# Nanobody mutations against a RelE/ParE family toxin

The target is a bacterial type II toxin-antitoxin system toxin of the RelE/ParE family.

Target sequence: MSLPVRTTRESDEQIRQIDDWWRTNRPTAPDLFLHELTTAFEIIGDAPYIGRAYRRSPIPATRRFLLAACRYHVYYVPQTSDVIVLAVWHARRGAGPPLRVS

Starting nanobody, numbered sequentially along its chain: EVQLVESGGGVVQPGGSLRLSCAASGSIRGITAMAWYRQAPGKQRELVALITKSRATISADSVKGRFTISRVNAKDTVYLQMNSLRPEDTALYYCYMDSRDRKGYNGYWGQGTLVTVSS

The predicted pose of the binder on its target:
């Protein structure tokens, strides 16, 4: 049985901003980011440990899944009963996303 | 050619409710995500809410607690229940469906249904 995938307020905002940017700035493949993201959610729910461990996170057990074509990472934490998506962040962007313990 | 058909838009007072629905006119293989976007006059189109096949959801902060997206996979249908409507929600609402087949990924858009919130 796959685990439910949930987002945070922060990751929802990041996703919406990236989707808007992608559709505006990549008109030859305007749907690509959303395609890869929603496919990744299904994969992560089915195989929560498929992503690579991301040890720079202040949140233990953070994992990172690459959206290969659009080059974003999905940062998430597998939990007992669900998976929480913490951030979506471009792979080549500096220090990574601002993840917080709370 | 497959078309998405929206319904449920209209004029409503602030605080009121509307339920939008959208269905494909033909067969779309491999639908993975369904969503609602909106575009207000003079603004860019924005993602309002999205739901995946396994029912993970994404929504705009401005609609959290007021709008609920749901889907019926057997009917290729997506809904948006809109409660506590505000004048700021006035927009053309577009249905979107995302699919994957042997040729790759496809996005499908409806023509839009107008929601007007005014007294």
């Amino acid at each position: 049985m796959s685990l439910p995938v949930r987002t945070t307020r922060e990751s929802d905002e990041q996703i919406r901003q990236i989707d808007d940017w992608w559709r505006t700035n990549r008109p030859t493949a305007p749907d690509l980011f959303l395609h890869e993201l929603t496919t990744a959610f299904e994969i992560i729910g089915d195989a929560p440990y498929i992503g690579r461990a991301y040890r720079r996170s202040p949140i233990p057990a953070t994992r990172r899944f690459l959206l290969a074509a659009c080059r974003y990472h999905v940062y998430y934490v597998p939990q007992t009963s669900d998976v929480i998506v913490l951030a979506v962040w471009h792979a080549r962007r500096g220090a990574g996303p601002p993840l917080r313990v709370s | 050619e497959v078309q998405l058909v929206e319904s449920g838009g209209g004029v409503v007072q602030p605080g009121g409710s509307l339920r939008l629905s959208c269905a494909a006119s033909g067969s779309i293989r491999g639908i993975t995500a369904m969503a609602w976007y909106r575009q207000a006059p003079g603004k860019q189109r924005e993602l309002v809410a999205l739901i995946t096949k396994s029912r993970a959801t994404i929504s705009a902060d401005s609609v959290k607690g007021r709008f609920t997206i749901s889907r019926v996979n057997a009917k290729d249908t997506v809904y948006l229940q809109m409660n506590s409507l505000r004048p700021e929600d006035t927009a053309l609402y577009y249905c979107y469906m995302d699919s994957r087949d042997r040729k790759g990924y496809n996005g499908y858009w409806g023509q839009g249904t107008l929601v007007t919130v005014s007294s």

All structures and mutational effects described here come from computation, and none has been measured in the laboratory.

## CDR2 and CDR3 along the target's helices

Step 1 introduces T52N, Y96L and Y105T, and the variant ranks far worse than the start. In the starting binder, Thr52 contacts target Thr38 and Glu42, Tyr96 rests on target Asp31 and Leu34, and Tyr105 meets target His35. The variant has no reliable docking position, so its contacts are unknown. The start remains the working design.

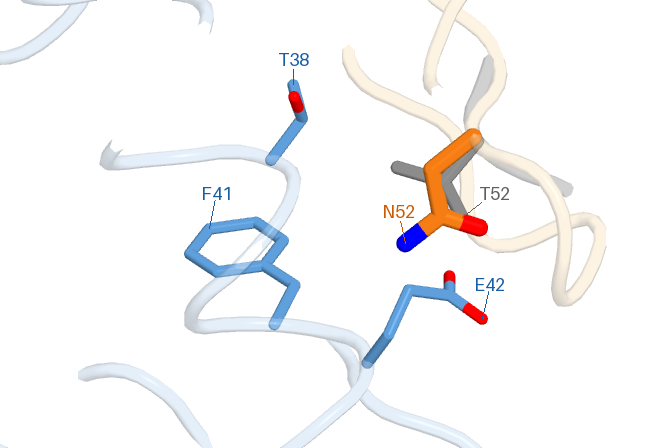
T52N is overlaid on the earlier pose near target Thr38, Phe41 and Glu42, with the old side chain gray, the new one orange and target residues blue. Dashes in these pictures mark polar contacts in a single prediction; only those that persist from model to model count as bonds in the text.

Step 2 combines A56M, T57Y and S59N, with a strongly negative predicted effect. Binder Ala56 touches target Val5, while the backbones of binder Thr57 and Ser59 hydrogen-bond to target Thr7 and Asp12. No dependable complex emerges, perhaps because larger side chains hinder this close backbone approach.

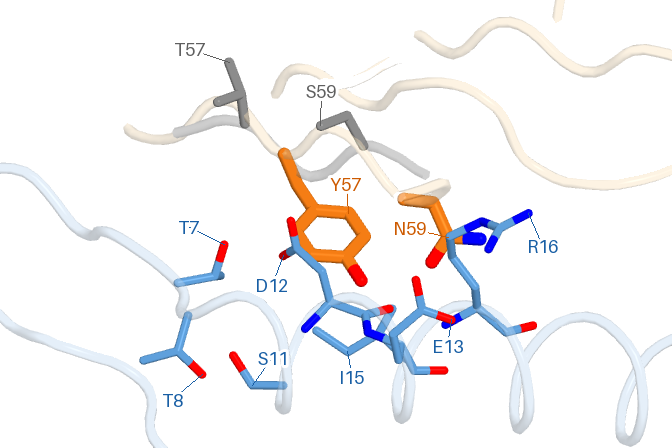
T57Y and S59N are overlaid near target Thr7, Asp12 and Arg16.

In step 3, T52N, I58T and Y105F make the nanobody far less likely to bind, by the model. Binder Ile58 lies against target Asp12, Ile15 and Phe41. Threonine offers less nonpolar surface there, but the variant's placement is uncertain and the three effects cannot be separated.

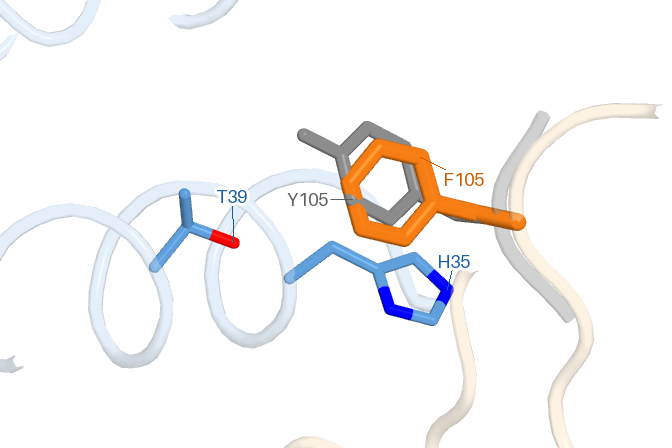
Y105F is overlaid beside target His35 and Thr39.

Step 4, with T52A, S54N and I58Y, ranks far worse. Binder Thr52 and Ser54 both hydrogen-bond to target Glu42, and what their replacements do is unresolved. Tyrosine may also be too bulky for the space binder Ile58 occupies.

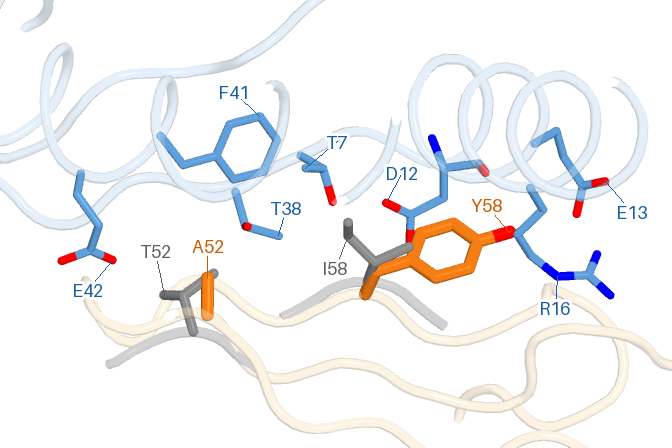
I58Y and T52A are overlaid near target Asp12, Thr38, Phe41 and Glu42.

Step 5 tries I58L, Y96F and G107V, and the predicted effect is strongly negative. The backbone of binder Gly107 hydrogen-bonds to target Asp31, an arrangement that branched valine might strain. The other two mutations are chemically conservative, yet the combination cannot be placed reliably.

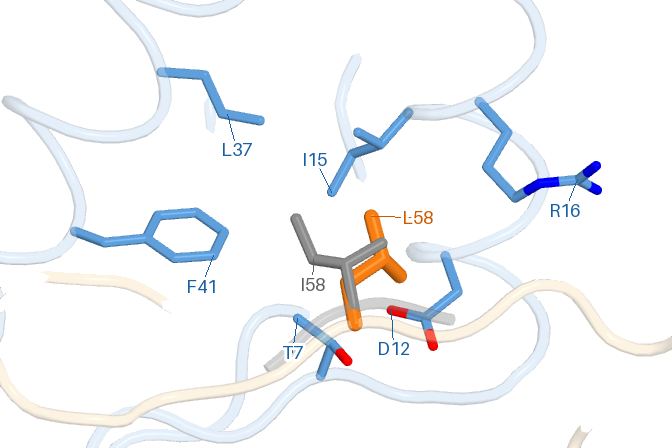
I58L is overlaid among target Asp12, Ile15, Leu37 and Phe41.

In step 6, L50V, I58Y and Y96L rank far worse. Binder Leu50 and Tyr96 both cover target Leu34, so shrinking them could expose this nonpolar side chain. There is no trustworthy new structure to confirm that.

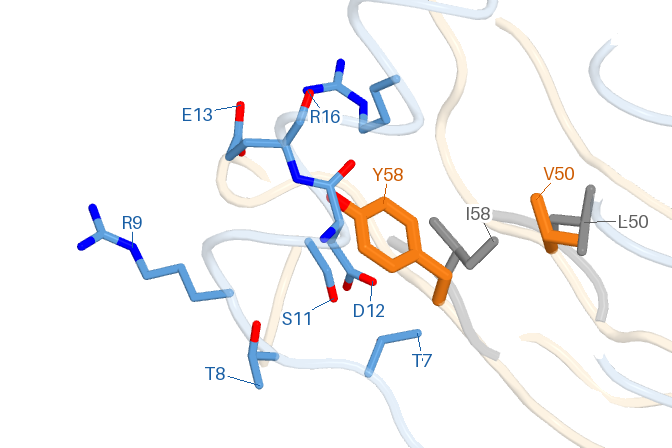
I58Y and L50V are overlaid with target Thr7, Asp12 and Arg16.

Step 7 makes L50F, S59D and R100V, leaving the design far less likely to bind, by the model. Binder Leu50 sits against target Leu34 and Thr38, while binder Arg100 only grazes target Thr39. The new contacts are uncertain, but binder Asp59 might repel target Asp12, the backbone partner of the serine it replaces.

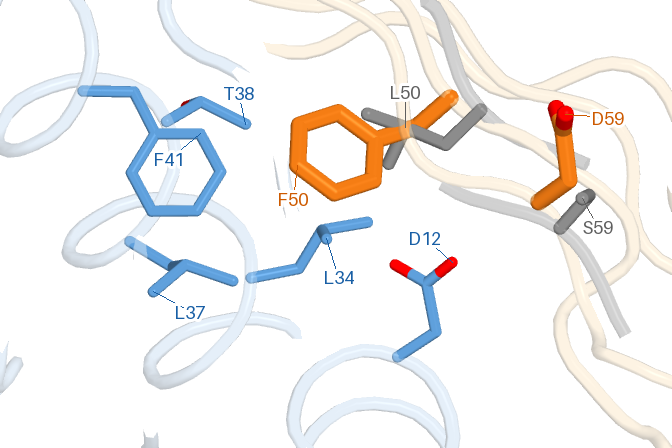
L50F and S59D appear with target Asp12, Leu34 and Thr38.

## Around target His35 and Thr38

Step 8 brings L50R, D98F and S99Y, and the predicted effect is negative. The nanobody docks differently. Binder Asp98 hydrogen-bonds to target His35, whereas Phe98 settles on target Leu37, Thr38 and Phe41. Binder Arg50 gives up target Leu34, lies along His35 and Thr38, and hydrogen-bonds to Thr39. Binder position 99 loses its faint contact with target His35. New contacts alone do not ensure a better design.

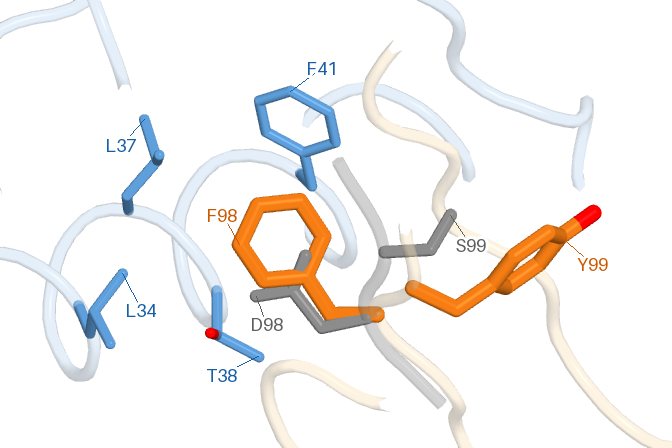
D98F and S99Y appear with target Leu37, Thr38 and Phe41, the old binder overlaid on the new pose.

Step 9, with S59H, R100Y and G107L, ranks far worse. Binder Ser59 and Gly107 are small residues whose backbones reach target Asp12 and Asp31. Added bulk may obstruct both, although the variant's placement is too uncertain to tell.

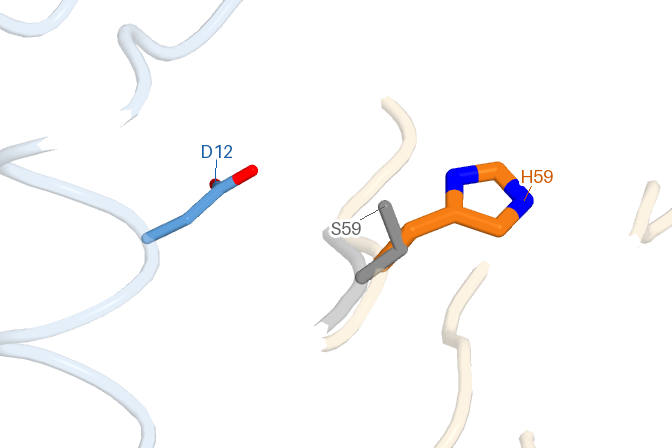
S59H appears beside target Asp12.

In step 10, T52Y, S54K and Y96N have a strongly negative predicted effect. Lysine could in principle replace the hydrogen bond from binder Ser54 to target Glu42 with a salt bridge, but no credible complex forms in the model. Removing the binder's Tyr96 ring from target Leu34 may contribute.

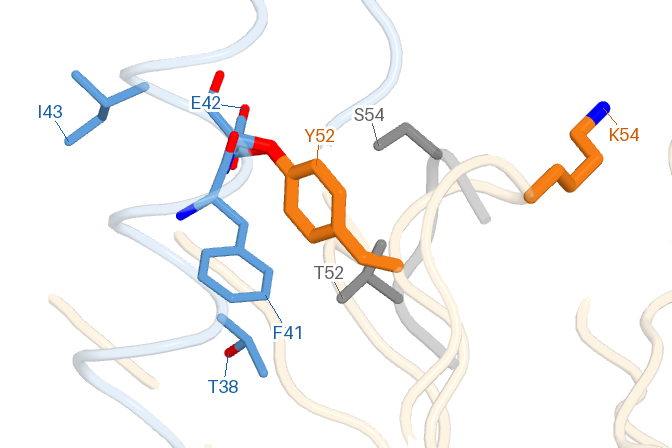
T52Y and S54K appear near target Thr38, Phe41 and Glu42.

## The target's Val5 strand and neighboring helices

Step 11 tests A56Y, S59T and N106G, and ranks far worse. Binder Tyr56 extends alanine's contact with target Val5 to Arg6 and Thr7, hydrogen-bonding to the latter. However, binder Thr59 loses the backbone bond to target Asp12, and binder position 106 stays peripheral. Elsewhere, binder Tyr37, Ile58 and Trp109 gain contacts, while Leu47, Thr52 and Ser54 lose contacts with target Arg16, Thr38 and Glu42. The gain on the strand seems to come at the helices' expense.

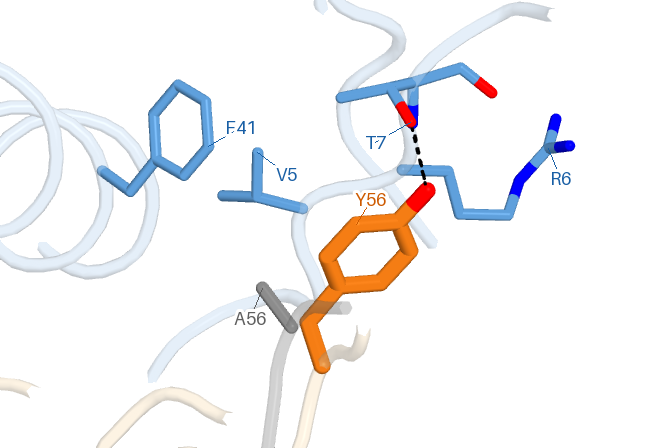
A56Y appears with target Val5, Arg6, Thr7 and Phe41.

With T52R, A56V and R100E, step 12 is far less likely to bind, by the model. A long, charged arginine may fit poorly where binder Thr52 meets target Thr38, but no dependable contacts are available to explain the result.

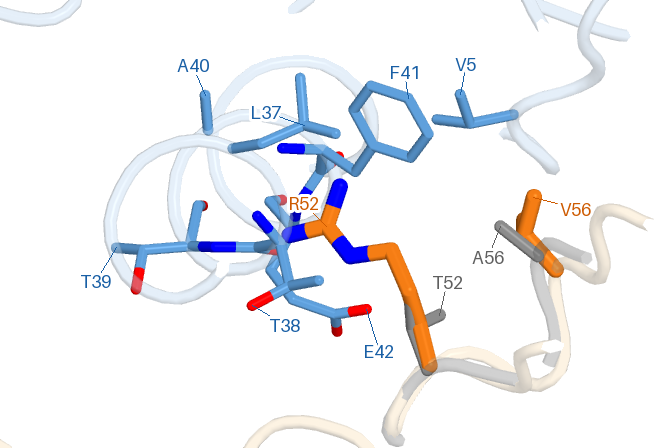
T52R and A56V are overlaid near target Val5, Thr38, Phe41 and Glu42.

Step 13 makes A33G, S54D and Y105E, with a strongly negative predicted effect. Glycine removes the methyl group that binder Ala33 rests on target Thr38. The other mutations add negative charge near target Glu42 and Asp31, so repulsion is plausible, though the new geometry is unresolved.

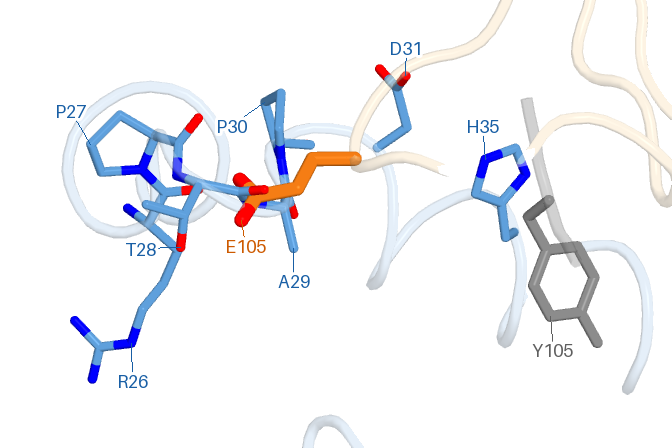
Y105E is overlaid near target Pro30, Asp31 and His35.

In step 14, A33L, L50M and I58D rank far worse. The model cannot place this variant with confidence. Replacing binder Ile58 with aspartate would put a charge against nonpolar target Ile15 and Phe41 and beside acidic Asp12, probably a poor match on both counts.

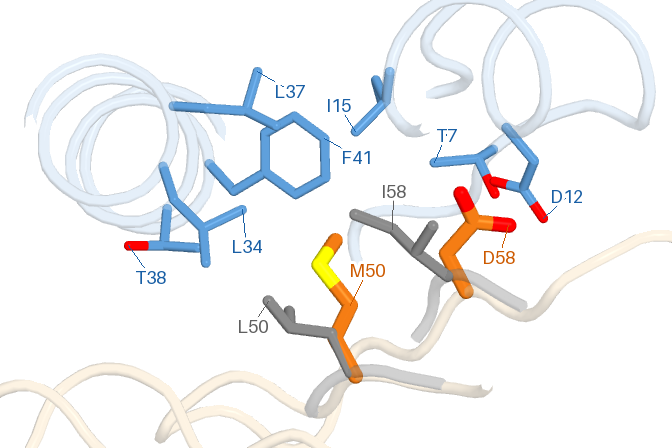
I58D and L50M are overlaid among target Asp12, Ile15, Leu34 and Phe41.

Step 15 combines L50G, T52I and S54F, and is far less likely to bind, by the model. No reliable arrangement results. Glycine may leave a gap where binder Leu50 covers target Leu34 and Thr38, one that nonpolar additions nearby do not fill.

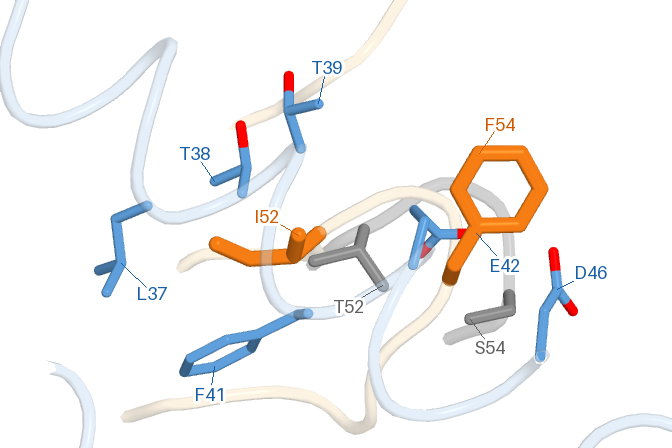
T52I and S54F are overlaid near target Thr38, Phe41 and Glu42.

## The loops facing target Asp31 to Glu42

Step 16 introduces K53R, T57S and D98E, and ranks far worse. Although each mutation is conservative, the nanobody relocates. Binder position 98 leaves target His35 for Ala47, Tyr49 and Ile50, and binder Ser57 lacks the bond to target Thr7. Binder position 53 shifts its glancing contact from target Glu42 to Met1 and Ser2. The working design is still the start.

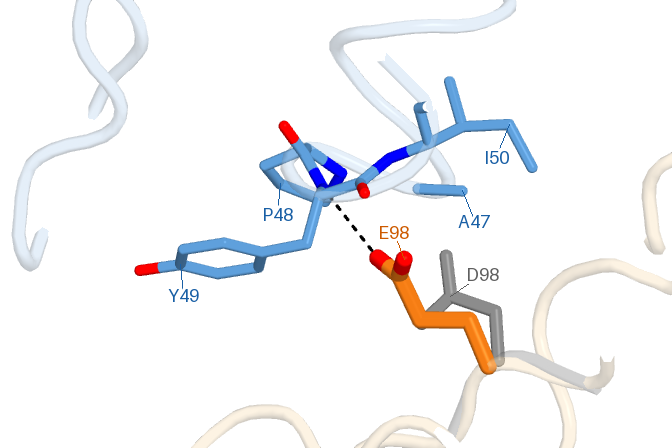
D98E appears with target Ala47, Tyr49 and Ile50, the old binder overlaid on the new pose.

Step 17 introduces T52M, R100K and Y105I, and the predicted effect is positive. Binder Met52 gives up threonine's hydrogen bond to target Glu42, keeps Thr38 and reaches Phe41, whose ring plausibly suits a flexible, nonpolar chain. Binder Lys100 lies against target His35, whereas arginine merely brushes target Thr39, and binder Ile105 keeps tyrosine's contact with that histidine. No single mutation can be credited, and all three enter the working design.

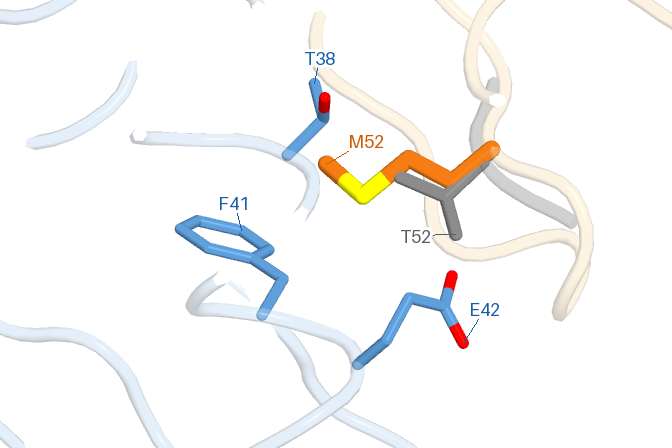
T52M appears with target Thr38, Phe41 and Glu42.

Step 18 adds A56V, Y96Q and N106Y, and ranks far worse than this new working design. Binder Tyr96, which now hydrogen-bonds to target Arg23 and Asp31 and covers Leu34, becomes a glutamine that scarcely reaches them. This may outweigh the packing binder Val56 gains on target Val5 and Phe41. Binder Tyr106 remains marginal, binder Asp98 comes near the like charge of target Asp31, and binder Ala33 and Ser54 lose their contacts with target Thr38 and Glu42. The mutations are discarded.

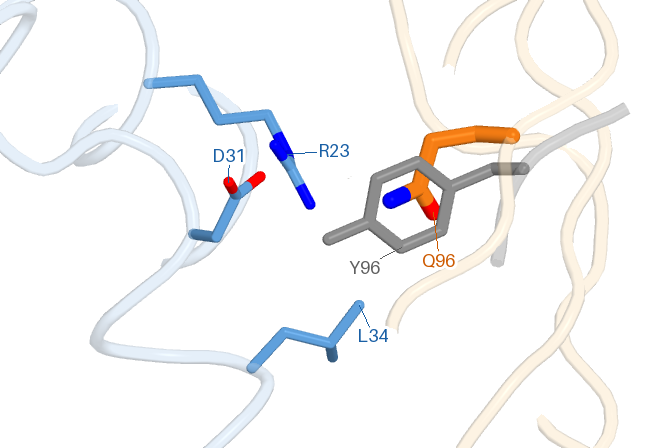
Y96Q appears with target Arg23, Asp31 and Leu34.

Step 19 adds T32K, D98M and G107S, and the design is more likely to bind, by the model. Where binder Thr32 hardly meets the target, Lys32 hydrogen-bonds to target Thr39 and forms a salt bridge with Glu42. Binder Met98 drops aspartate's hydrogen bond to target His35 but covers both Leu34 and His35, and removes a negative charge near target Asp31. Binder Ser107 hydrogen-bonds to that aspartate in place of glycine's backbone, and binder Met52 gains target Leu37. The binder's Ala33 and Ser54 contacts disappear here too, so their loss alone is unlikely to explain step 18. The three mutations are kept, their individual shares unknown.

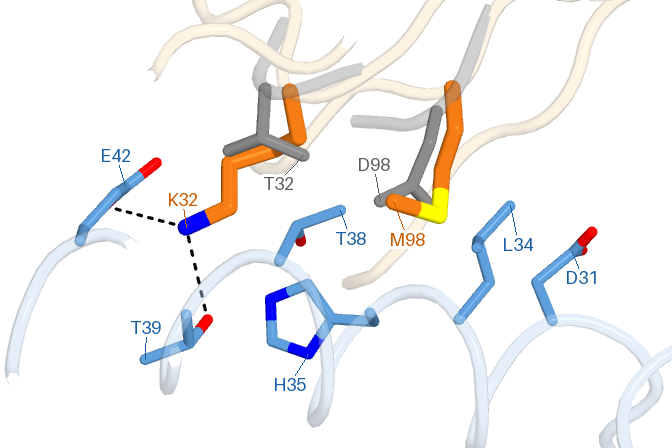
D98M and T32K appear with target Leu34, His35, Thr39 and Glu42.

## The whole interface

The best design carries T32K, T52M, D98M, R100K, Y105I and G107S. It ranks far better than the start and has a confidently predicted interface.

Final sequence: EVQLVESGGGVVQPGGSLRLSCAASGSIRGIKAMAWYRQAPGKQRELVALIMKSRATISADSVKGRFTISRVNAKDTVYLQMNSLRPEDTALYYCYMMSKDRKGINSYWGQGTLVTVSS

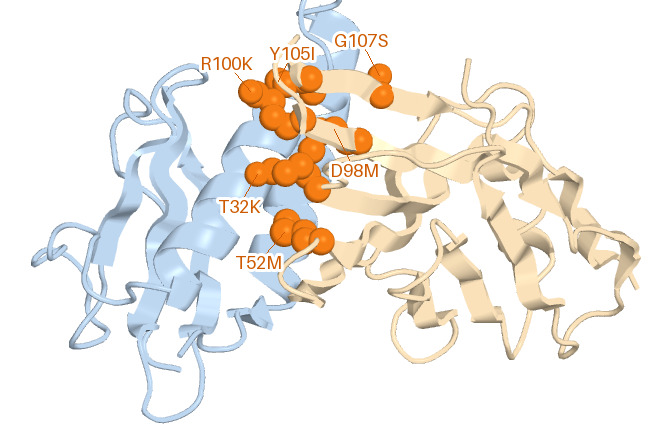
The final complex shows the target in pale blue and the binder in pale orange, with side chains that differ from the start as orange spheres.

The predictions favor nonpolar cover along the target helix from Leu34 to Phe41, supplied by binder Leu50, Met52 and Met98, with Lys100 and Ile105 against target His35. Polar partners flank this patch: binder Lys32 for target Glu42, and binder Tyr96 and Ser107 for target Asp31.

They also favor keeping binder Ile58 against target Ile15, between the backbone hydrogen bonds of binder Thr57 and Ser59. The unmutated framework adds salt bridges from binder Glu46, Asp61 and Lys64 to target Arg16, Arg9 and Asp12, respectively, and hydrogen bonds from binder Tyr37 to target Asp19 and Arg23.

The predictions disfavor replacing binder Leu50, Ile58, Ser59 or Tyr96, putting valine or leucine at binder position 107, and adding acidic side chains near the target's acidic residues. Because every step changes three residues, these preferences are inferred from combinations.